# Designing a minibinder for calmodulin

The target is calmodulin from Pectinidae.

Target sequence: MAQSSITDEEGELTEEAIAEMKRIFRQIDTTGNGKIGANDLMRSMQLGGCNPTKEEAERIIKENDMDGSGSVEYEEFENIMKIHILALEYQNDILRDAFKRFDKDGNGSLDHEELRRVLCSIGESFTDEEADEMFTLVDADKNGRVDLDEFLAAFKAS

Starting binder: SEILEILEEFLEILELLKREIRYFRDLYRNSDDLSDEEREEILRIMRELLREFFIYYGELERFLDEAEDDGNGEEVEYFLRRYRRRR

Predicted starting complex, target first:
């Protein structure tokens, strides 16, 4: 099991991660009332490397809102941040491994043909037109190649 | 076998994700009445579905490697021969 950036070998948040989460919470809680709402949560998750939509942040608040206030306190915030940062790290590790497999010539980027091979490799194939459209969704700078950073960034929610 | 059942479940998930992507692609292309906001939401959904596709594909590849290493190479070969397209 790979070591997470925010947890120790036993799966607990490091002192450094806790300090950073407390700093973020204090920064976002501008009213000082010890609670943050969906917009504040969204911003906090962005600072932690996630990129939720507003609707996702509202859903997370609703799922963790023990008292029905529409907001979360620090303890709930800490757990939300831990869960989502760890999930993001795991998913990014999978995507990095997949990208490495897709990059047949090992040059650090994917072209249209490499992505098309993956999309068409198992089961029912996408048409060439469909595959081109999927490549367009990922190729942010429109240069005909997608590096790992673009690949990971293409899937972040706005 | 249990290995083949798991591999077929991965395939079912990947096929479902492809159908969902196609549905939203068709919606994006064929709808004249969508606002700019609705069009952006469709693209966001397609990006998320594509992300899910690559995550499940990556997990399938890890599972195939593990199955090969564990001595189940015949089942891996059967699955790949039956379901993988060659280009």
């Amino acid at each position: 099991m790979a070591q997470s950036s925010i947890t120790d070998e036993e799966g607990e948040l490091t002192e450094e991660a806790i300090a950073e989460m407390k700093r973020i919470f204090r920064q976002i809680d501008t009213t000082g009332n010890g609670k943050i709402g969906a917009n504040d949560l969204m911003r906090s998750m962005q600072l932690g490397g996630c990129n939720p939509t507003k609707e996702e942040a509202e859903r997370i608040i609703k799922e963790n809102d023990m008292d029905g206030s529409g907001s979360v306190e620090y303890e709930e915030f800490e757990n939300i941040m831990k869960i989502h940062i760890l999930a993001l790290e795991y998913q990014n590790d999978i995507l990095r491994d997949a990208f490495k497999r897709f990059d047949k010539d090992g040059n650090g980027s994917l072209d249209h043909e490499e992505l098309r091979r993956v999309l068409c490799s198992i089961g029912e194939s996408f048409t060439d037109e469909e595959a081109d459209e999927m490549f367009t969704l990922v190729d942010a700078d429109k240069n005909g190649r997608v590096d790992l950073d673009e690949f990971l960034a293409a899937f972040k929610a706005s | 076998s249990e290995i083949l059942e798991i591999l077929e479940e991965f395939l079912e998930i990947l096929e479902l994700l492809k159908r969902e992507i196609r549905y939203f692609r068709d919606l994006y292309r064929n709808s004249d009445d969508l606002s700019d906001e609705e069009r952006e939401e469709i693209l966001r959904i397609m990006r998320e579905l594509l992300r899910e596709f690559f995550i499940y594909y990556g997990e399938l590849e890890r599972f195939l490697d593990e199955a090969e290493d564990d001595g189940n190479g015949e089942e891996v070969e059967y699955f790949l021969r039956r379901y993988r397209r060659r280009r």

All structures and binding changes here are computed predictions, not measurements.

## Helix 1 and the tail

How does a variant with lysine 18 to glutamine, arginine 44 to alanine, phenylalanine 79 to isoleucine and arginine 85 to lysine compare with the parent sequence? The binder's Lys18 and Arg85 hydrogen-bond to the target's backbone between Leu119 and Glu124, Phe79 touches target Ile122, and Arg44 is free.

Prediction: It binds about as the parent does. Gln18 keeps backbone bonds to target Ile122 and Glu124, while Ile79 and Lys85 lose contact, suggesting those contacts are dispensable.

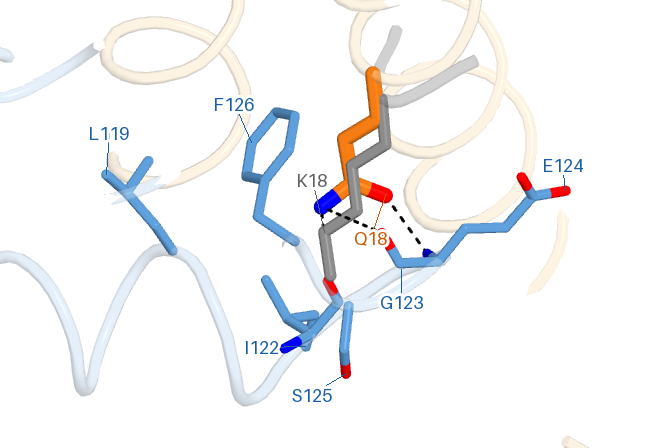
Lysine 18 to glutamine beside target Leu119 and Ile122 to Phe126, with the old side chain gray, the new orange and the target blue. In every panel, a dashed line is a polar contact in that particular model; only those that persist from model to model count as bonds in the text.

Is binding better after arginine 51 to lysine and arginine 84 to phenylalanine, or not? Arg51, in helix 2, hydrogen-bonds to target Gln91 and touches Phe155; Arg84, in the tail, grazes Ser121 and Ile122.

Prediction: Not better; essentially unchanged. Lys51 loses target Gln91 while Phe84 settles against Ser121 and Ile122, possibly an even trade.

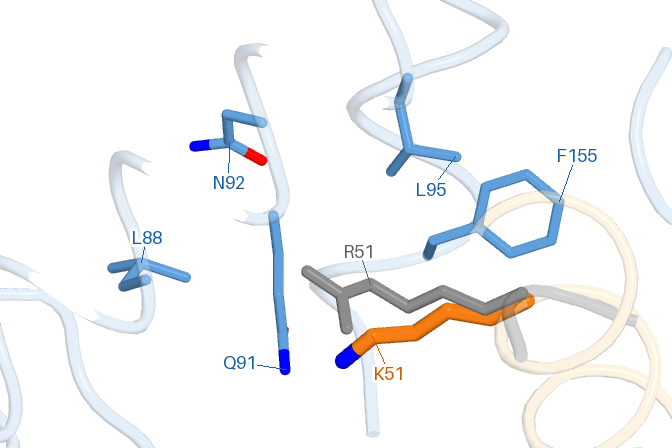
Arginine 51 to lysine near target Gln91, Leu95 and Phe155.

## The middle of helix 2

Do arginine 47 to isoleucine and phenylalanine 54 to lysine improve affinity? Arg47 touches target Leu137, and Phe54 sits among Phe102, Leu115, Val118, Leu119, Phe151 and Phe155.

Prediction: No, affinity drops sharply, and no reliable complex emerges. Burying lysine's charge in that hydrophobic pocket is the likely cause, though it is not tested alone.

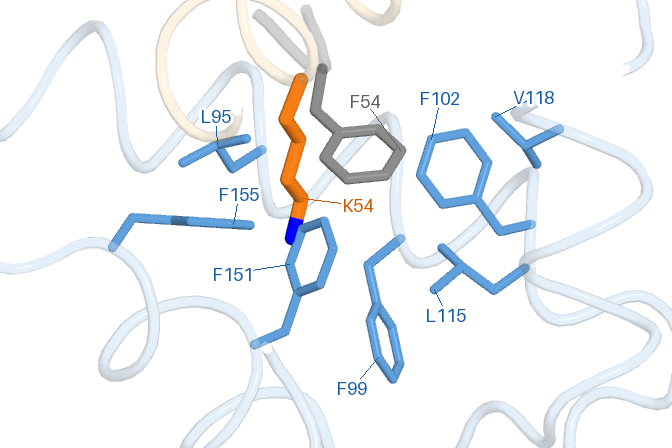
Phenylalanine 54 to lysine, overlaid on the parent's pose, near target Phe102, Phe151 and Phe155.

How does the binder fare with leucine 11 to isoleucine, leucine 50 to aspartate, glycine 58 to alanine and arginine 85 to tyrosine? Leu50 lies against target Met134 and Phe155, and Arg85 bonds to Ser121 and Gly123. Leu11 brushes target Ile122 and Gly123; Gly58 brushes Ile94 and Ala98.

Prediction: It binds far more weakly, with no trustworthy placement. A carboxylate at 50, facing nonpolar side chains, is the main suspect among the four.

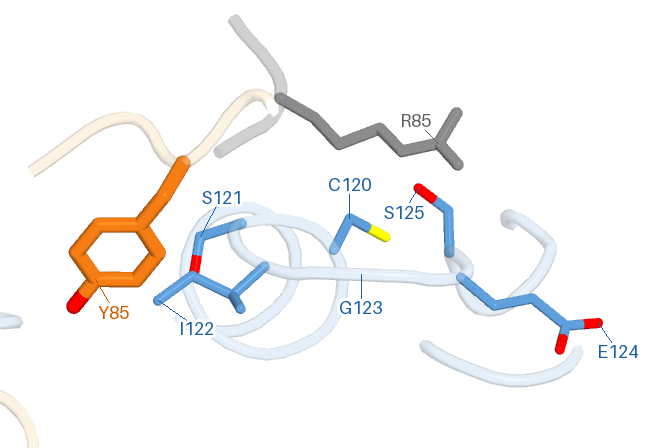
Arginine 85 to tyrosine, overlaid on the parent's pose, beside target Cys120 to Ser125.

Is binding better after isoleucine 55 to asparagine and arginine 85 to leucine? Ile55 rests on target Gln91 and Leu95, while Arg85 holds Ser121 and Gly123.

Prediction: No, it is worse. Asn55 keeps the same neighbours, but a polar amide probably suits target Leu95 poorly. Leu85 trades hydrogen bonds for contact with target Ile122 and may share the blame.

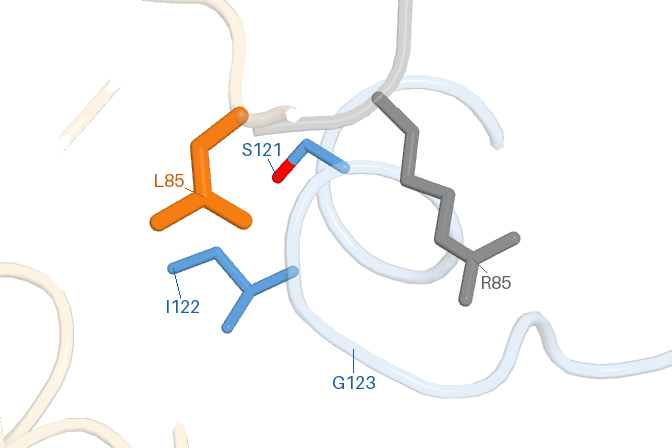
Arginine 85 to leucine near target Ser121 to Gly123, with the old binder overlaid on the new pose.

## The charged face of helix 1

Does affinity rise with arginine 22 to glutamine and phenylalanine 79 to leucine? Arg22 forms salt bridges with target Glu124 and Glu130, and Phe79, in helix 3, touches Ile122.

Prediction: No, affinity is steady. Gln22 retains only target Phe126, and Leu79 loses contact. The binder's Arg25 picks up target Glu130, which may compensate.

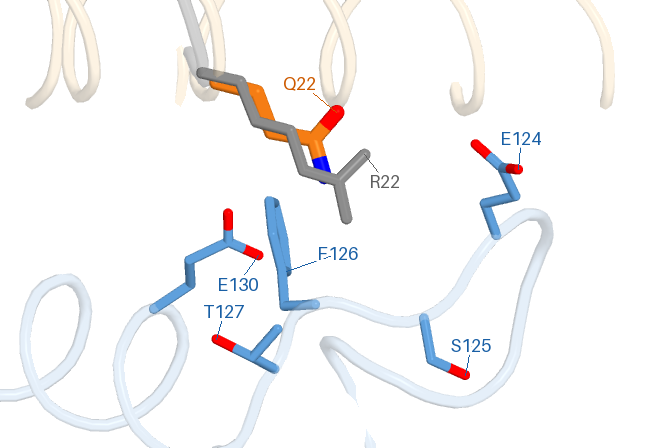
Arginine 22 to glutamine near target Glu124, Phe126 and Glu130.

How does a variant with arginine 25 to histidine, arginine 29 to lysine, phenylalanine 54 to arginine and glutamate 61 to histidine compare? Arg25 and Arg29 pair with target Glu129 and Glu133, Phe54 fills the pocket, and Glu61 touches target Arg101.

Prediction: It binds much more weakly, without a dependable pose. A buried charge at 54 is again the likeliest problem, although His25 may also weaken the charge pairing.

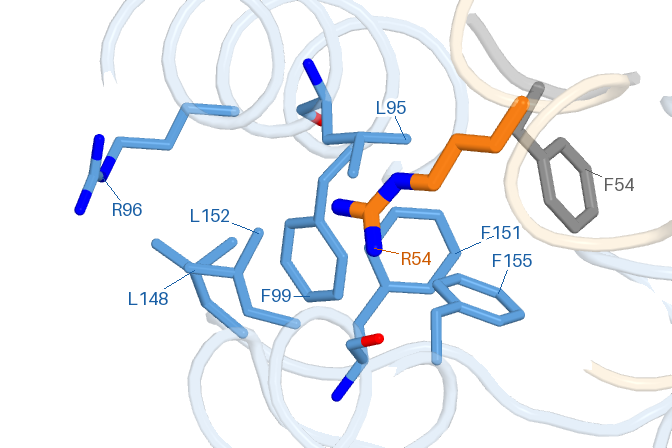
Phenylalanine 54 to arginine, overlaid on the parent's pose, near target Leu95, Phe99, Phe151 and Phe155.

Is binding better after glutamate 15 to leucine, isoleucine 21 to alanine, aspartate 65 to asparagine and arginine 85 to threonine, or not? Glu15 adjoins target Glu124, Ile21 touches Phe126 and Met134, Asp65 pairs with Arg101, and Arg85 bonds to Ser121 and Gly123.

Prediction: It is worse. Leu15 and Thr85 stay in contact, but Ala21 no longer reaches target Phe126 and Asn65 loses the salt bridge. Either loss could contribute.

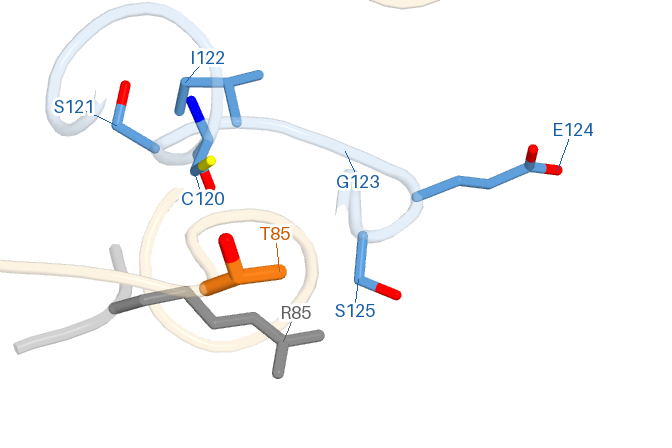
Arginine 85 to threonine beside target Cys120 to Ser125.

Does affinity improve with arginine 44 to alanine plus arginines 29, 51 and 85 to lysine? Arg44 is free, Arg29 pairs with target Glu129 and Glu133, Arg51 bonds to Gln91, and Arg85 to Ser121 and Gly123.

Prediction: No, affinity holds level. Lys29 preserves both salt bridges, so either positive side chain seems adequate. Lys51 and Lys85 shed their hydrogen bonds at little apparent cost.

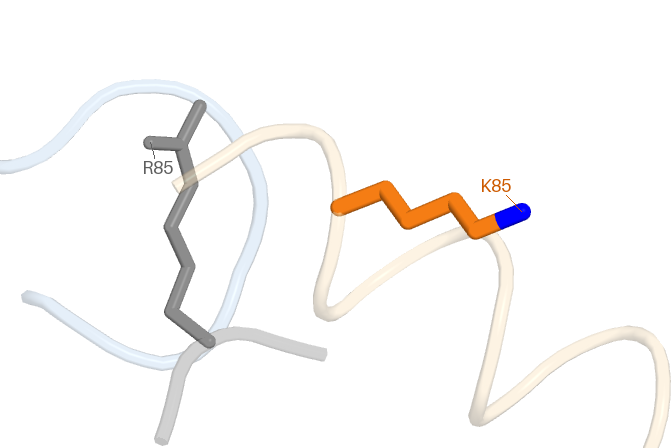
Arginine 85 to lysine, with the old binder overlaid on the new pose and no target residue close enough to draw.

## Around the target's Ile122

How does the variant with tyrosine 57 to tryptophan and arginine 87 to lysine bind? Tyr57 contacts target Phe102, Val118 and Ile122 and hydrogen-bonds to Ser121; Arg87 has no steady partner.

Prediction: It binds much as the parent does. Trp57 keeps the nonpolar contacts without the hydrogen bond, suggesting that the ring matters more than the hydroxyl.

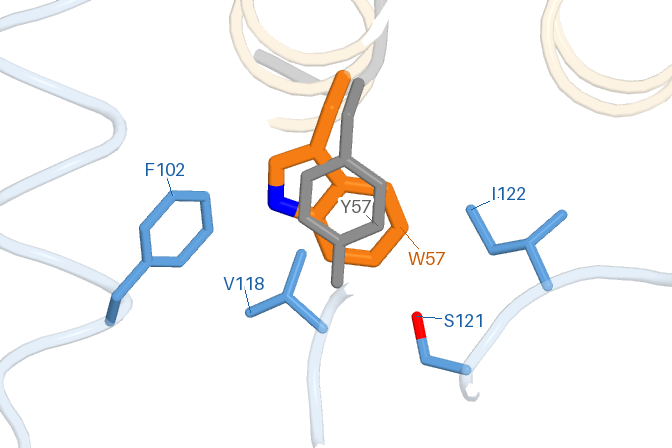
Tyrosine 57 to tryptophan among target Phe102, Val118, Ser121 and Ile122.

Is binding better when tyrosine 57 to tryptophan comes with arginine 22 to histidine, leucine 50 to tyrosine and arginine 84 to methionine? Tyr57 and Arg84 lie by target Ile122, Arg22 pairs with Glu124 and Glu130, and Leu50 touches Met134 and Phe155.

Prediction: No, it is far worse, with no credible complex. Since Trp57 and a neutral residue at 22 are tolerated in earlier variants, suspicion falls on Tyr50, perhaps too bulky and polar for its site.

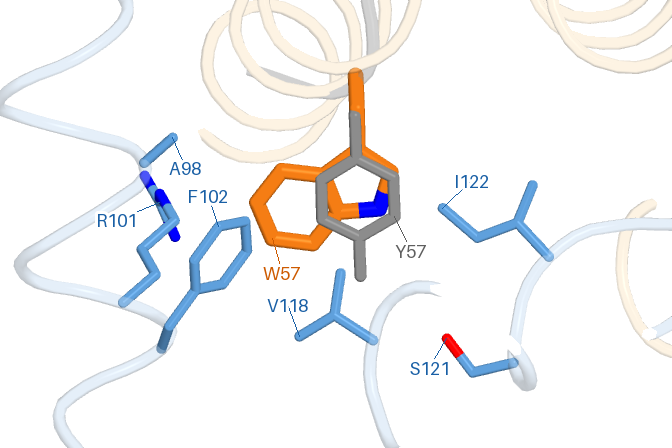
Tyrosine 57 to tryptophan near target Arg101, Phe102, Val118 and Ile122.

Do glutamate 15 to methionine and arginine 44 to alanine raise affinity? Glu15 bonds to target Glu124's backbone despite their like charges, and Arg44 touches nothing steadily.

Prediction: No, affinity barely moves. Met15 only skims target Gly123 and Glu124, so relieved repulsion may offset lost contact.

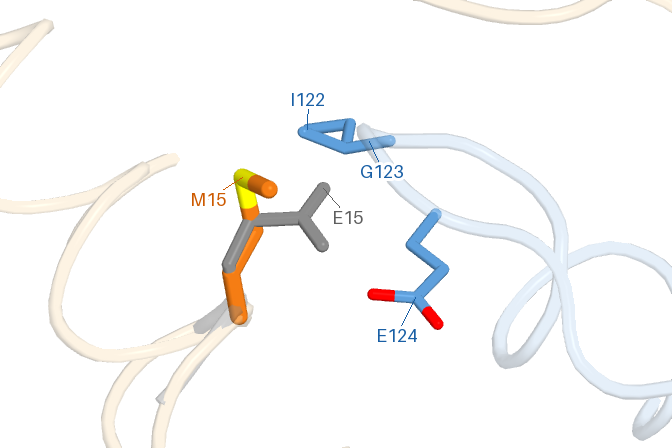
Glutamate 15 to methionine beside target Ile122 to Glu124.

How does a variant with lysine 18 to glutamine and glycine 58 to valine compare? Lys18 bonds to the target's backbone at Leu119, Ile122 and Glu124; Gly58 scarcely reaches Ile94 and Ala98.

Prediction: It binds far more tightly and becomes the parent sequence. Val58 nestles against target Ile94, Asp97, Ala98 and Arg101, apparently filling space that glycine leaves empty. Gln18 repeats its contacts from the unchanged first variant, making valine the likelier source, though neither substitution is isolated.

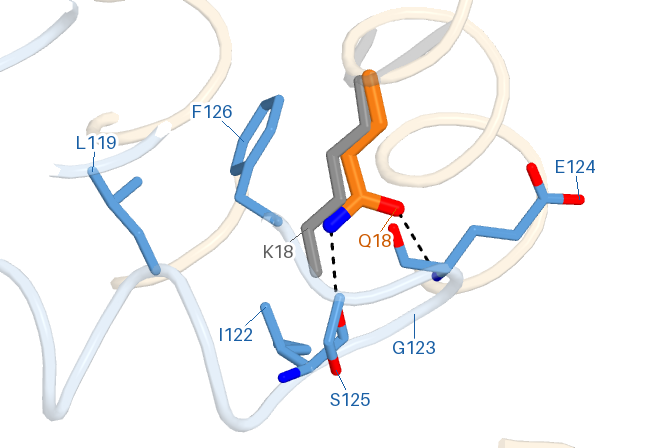
Lysine 18 to glutamine beside target Leu119 and Ile122 to Phe126.

## Helix 2 and the tail

Is binding better after arginine 29 to tyrosine, phenylalanine 54 to methionine, isoleucine 55 to methionine and arginine 87 to proline, or not? Arg29 pairs with target Glu129 and Glu133, Phe54 occupies the pocket, Ile55 touches Gln91, Ile94 and Leu95, and Arg87 grazes Gly123 and Ser125.

Prediction: It is much worse. Met55 keeps its neighbours, but Met54 misses target Leu115 and Leu119, and Tyr29 forms no salt bridges. An underfilled pocket and lost charge pairing could both matter.

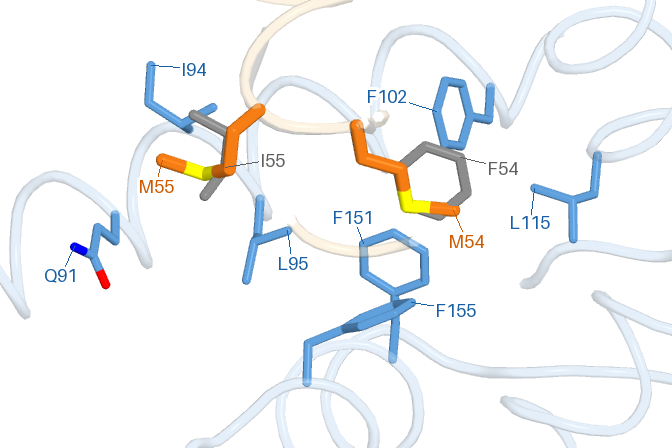
Phenylalanine 54 and isoleucine 55 to methionine near target Ile94, Leu95, Phe102 and Phe155.

Does affinity improve with glutamate 61 to methionine and arginine 84 to phenylalanine? Glu61 now pairs with target Arg101, and Arg84 is free.

Prediction: No, affinity is steady. Met61 leans on target Arg101 and Phe84 on Ser121 and Ile122, perhaps balancing the lost salt bridge.

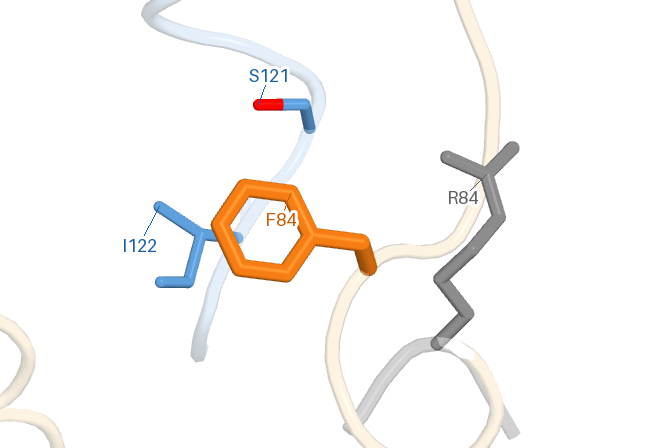
Arginine 84 to phenylalanine near target Ser121 and Ile122, with the old binder overlaid on the new pose.

How does the binder fare with glutamate 15 to methionine and arginine 87 to glutamine? Glu15 touches target Gly123 and Glu124, while Arg87 skims Gly123 and Ser125.

Prediction: It binds about as the parent does. Met15 keeps both neighbours and Gln87 has none, suggesting these peripheral sites are permissive.

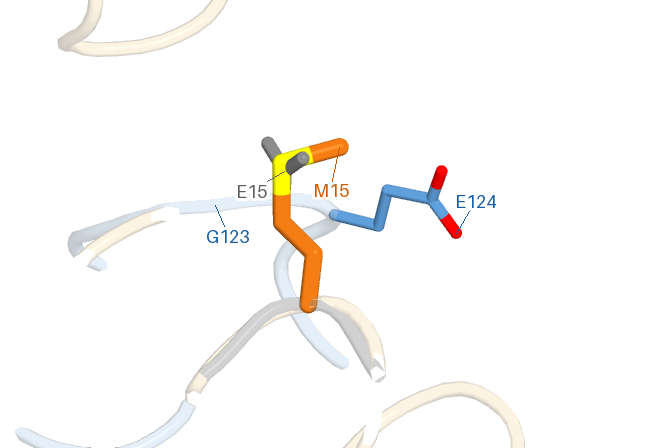
Glutamate 15 to methionine beside target Gly123 and Glu124.

Is binding better after arginine 51 to lysine, aspartate 65 to glutamate, arginine 84 to phenylalanine and arginine 85 to lysine? Arg51 contacts target Gln91 and Phe155, Asp65 pairs with Arg101, and Arg84 and Arg85 are currently free.

Prediction: Better, yes, and all four are kept. Lys51 adds target Leu95, Glu65 maintains the salt bridge, Phe84 meets Ser121 and Ile122, and Lys85 bonds backbone to backbone with Ser121. The binder's Arg87 also pairs with target Asp128. Small gains may add up, but no single substitution can be credited.

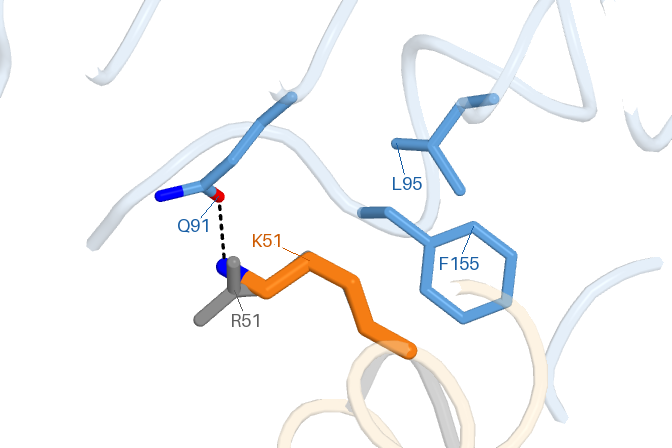
Arginine 51 to lysine near target Gln91, Leu95 and Phe155.

## What the target wants

This last variant is the best overall, predicted to bind far better than the start. It carries Gln18, Lys51, Val58, Glu65, Phe84 and Lys85.

Final binder: SEILEILEEFLEILELLQREIRYFRDLYRNSDDLSDEEREEILRIMRELLKEFFIYYVELERFLEEAEDDGNGEEVEYFLRRYFKRR

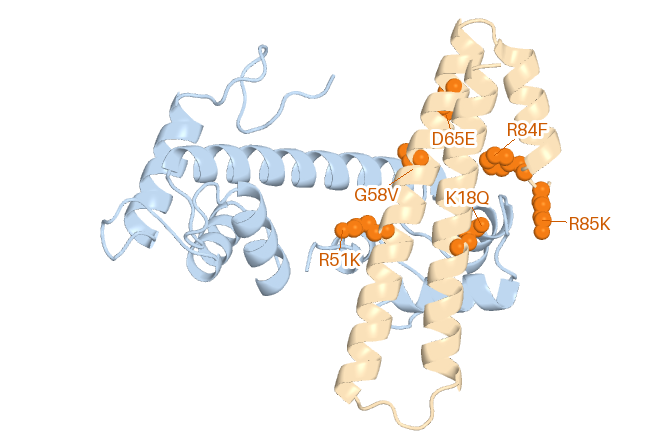
The final complex, target pale blue and binder pale orange, with changed side chains as orange spheres.

The predictions favor a hydrophobic face on the binder's helix 2: phenylalanine at 54 in the pocket, leucine at 50, isoleucine at 55, an aromatic ring at 57 and valine at 58 against target Ile94 and Ala98.

Around it, they favor positive residues at 25 and 29 facing target Glu129 and Glu133, an acid at 65 facing Arg101, isoleucine at 21 against Phe126, and a backbone hydrogen-bond donor at 18. Binder positions 15, 44, 79 and 87 look tolerant.

They disfavor charge or an underfilled pocket at 54, aspartate or tyrosine at 50, and asparagine at 55, though each warning comes from variants with several substitutions.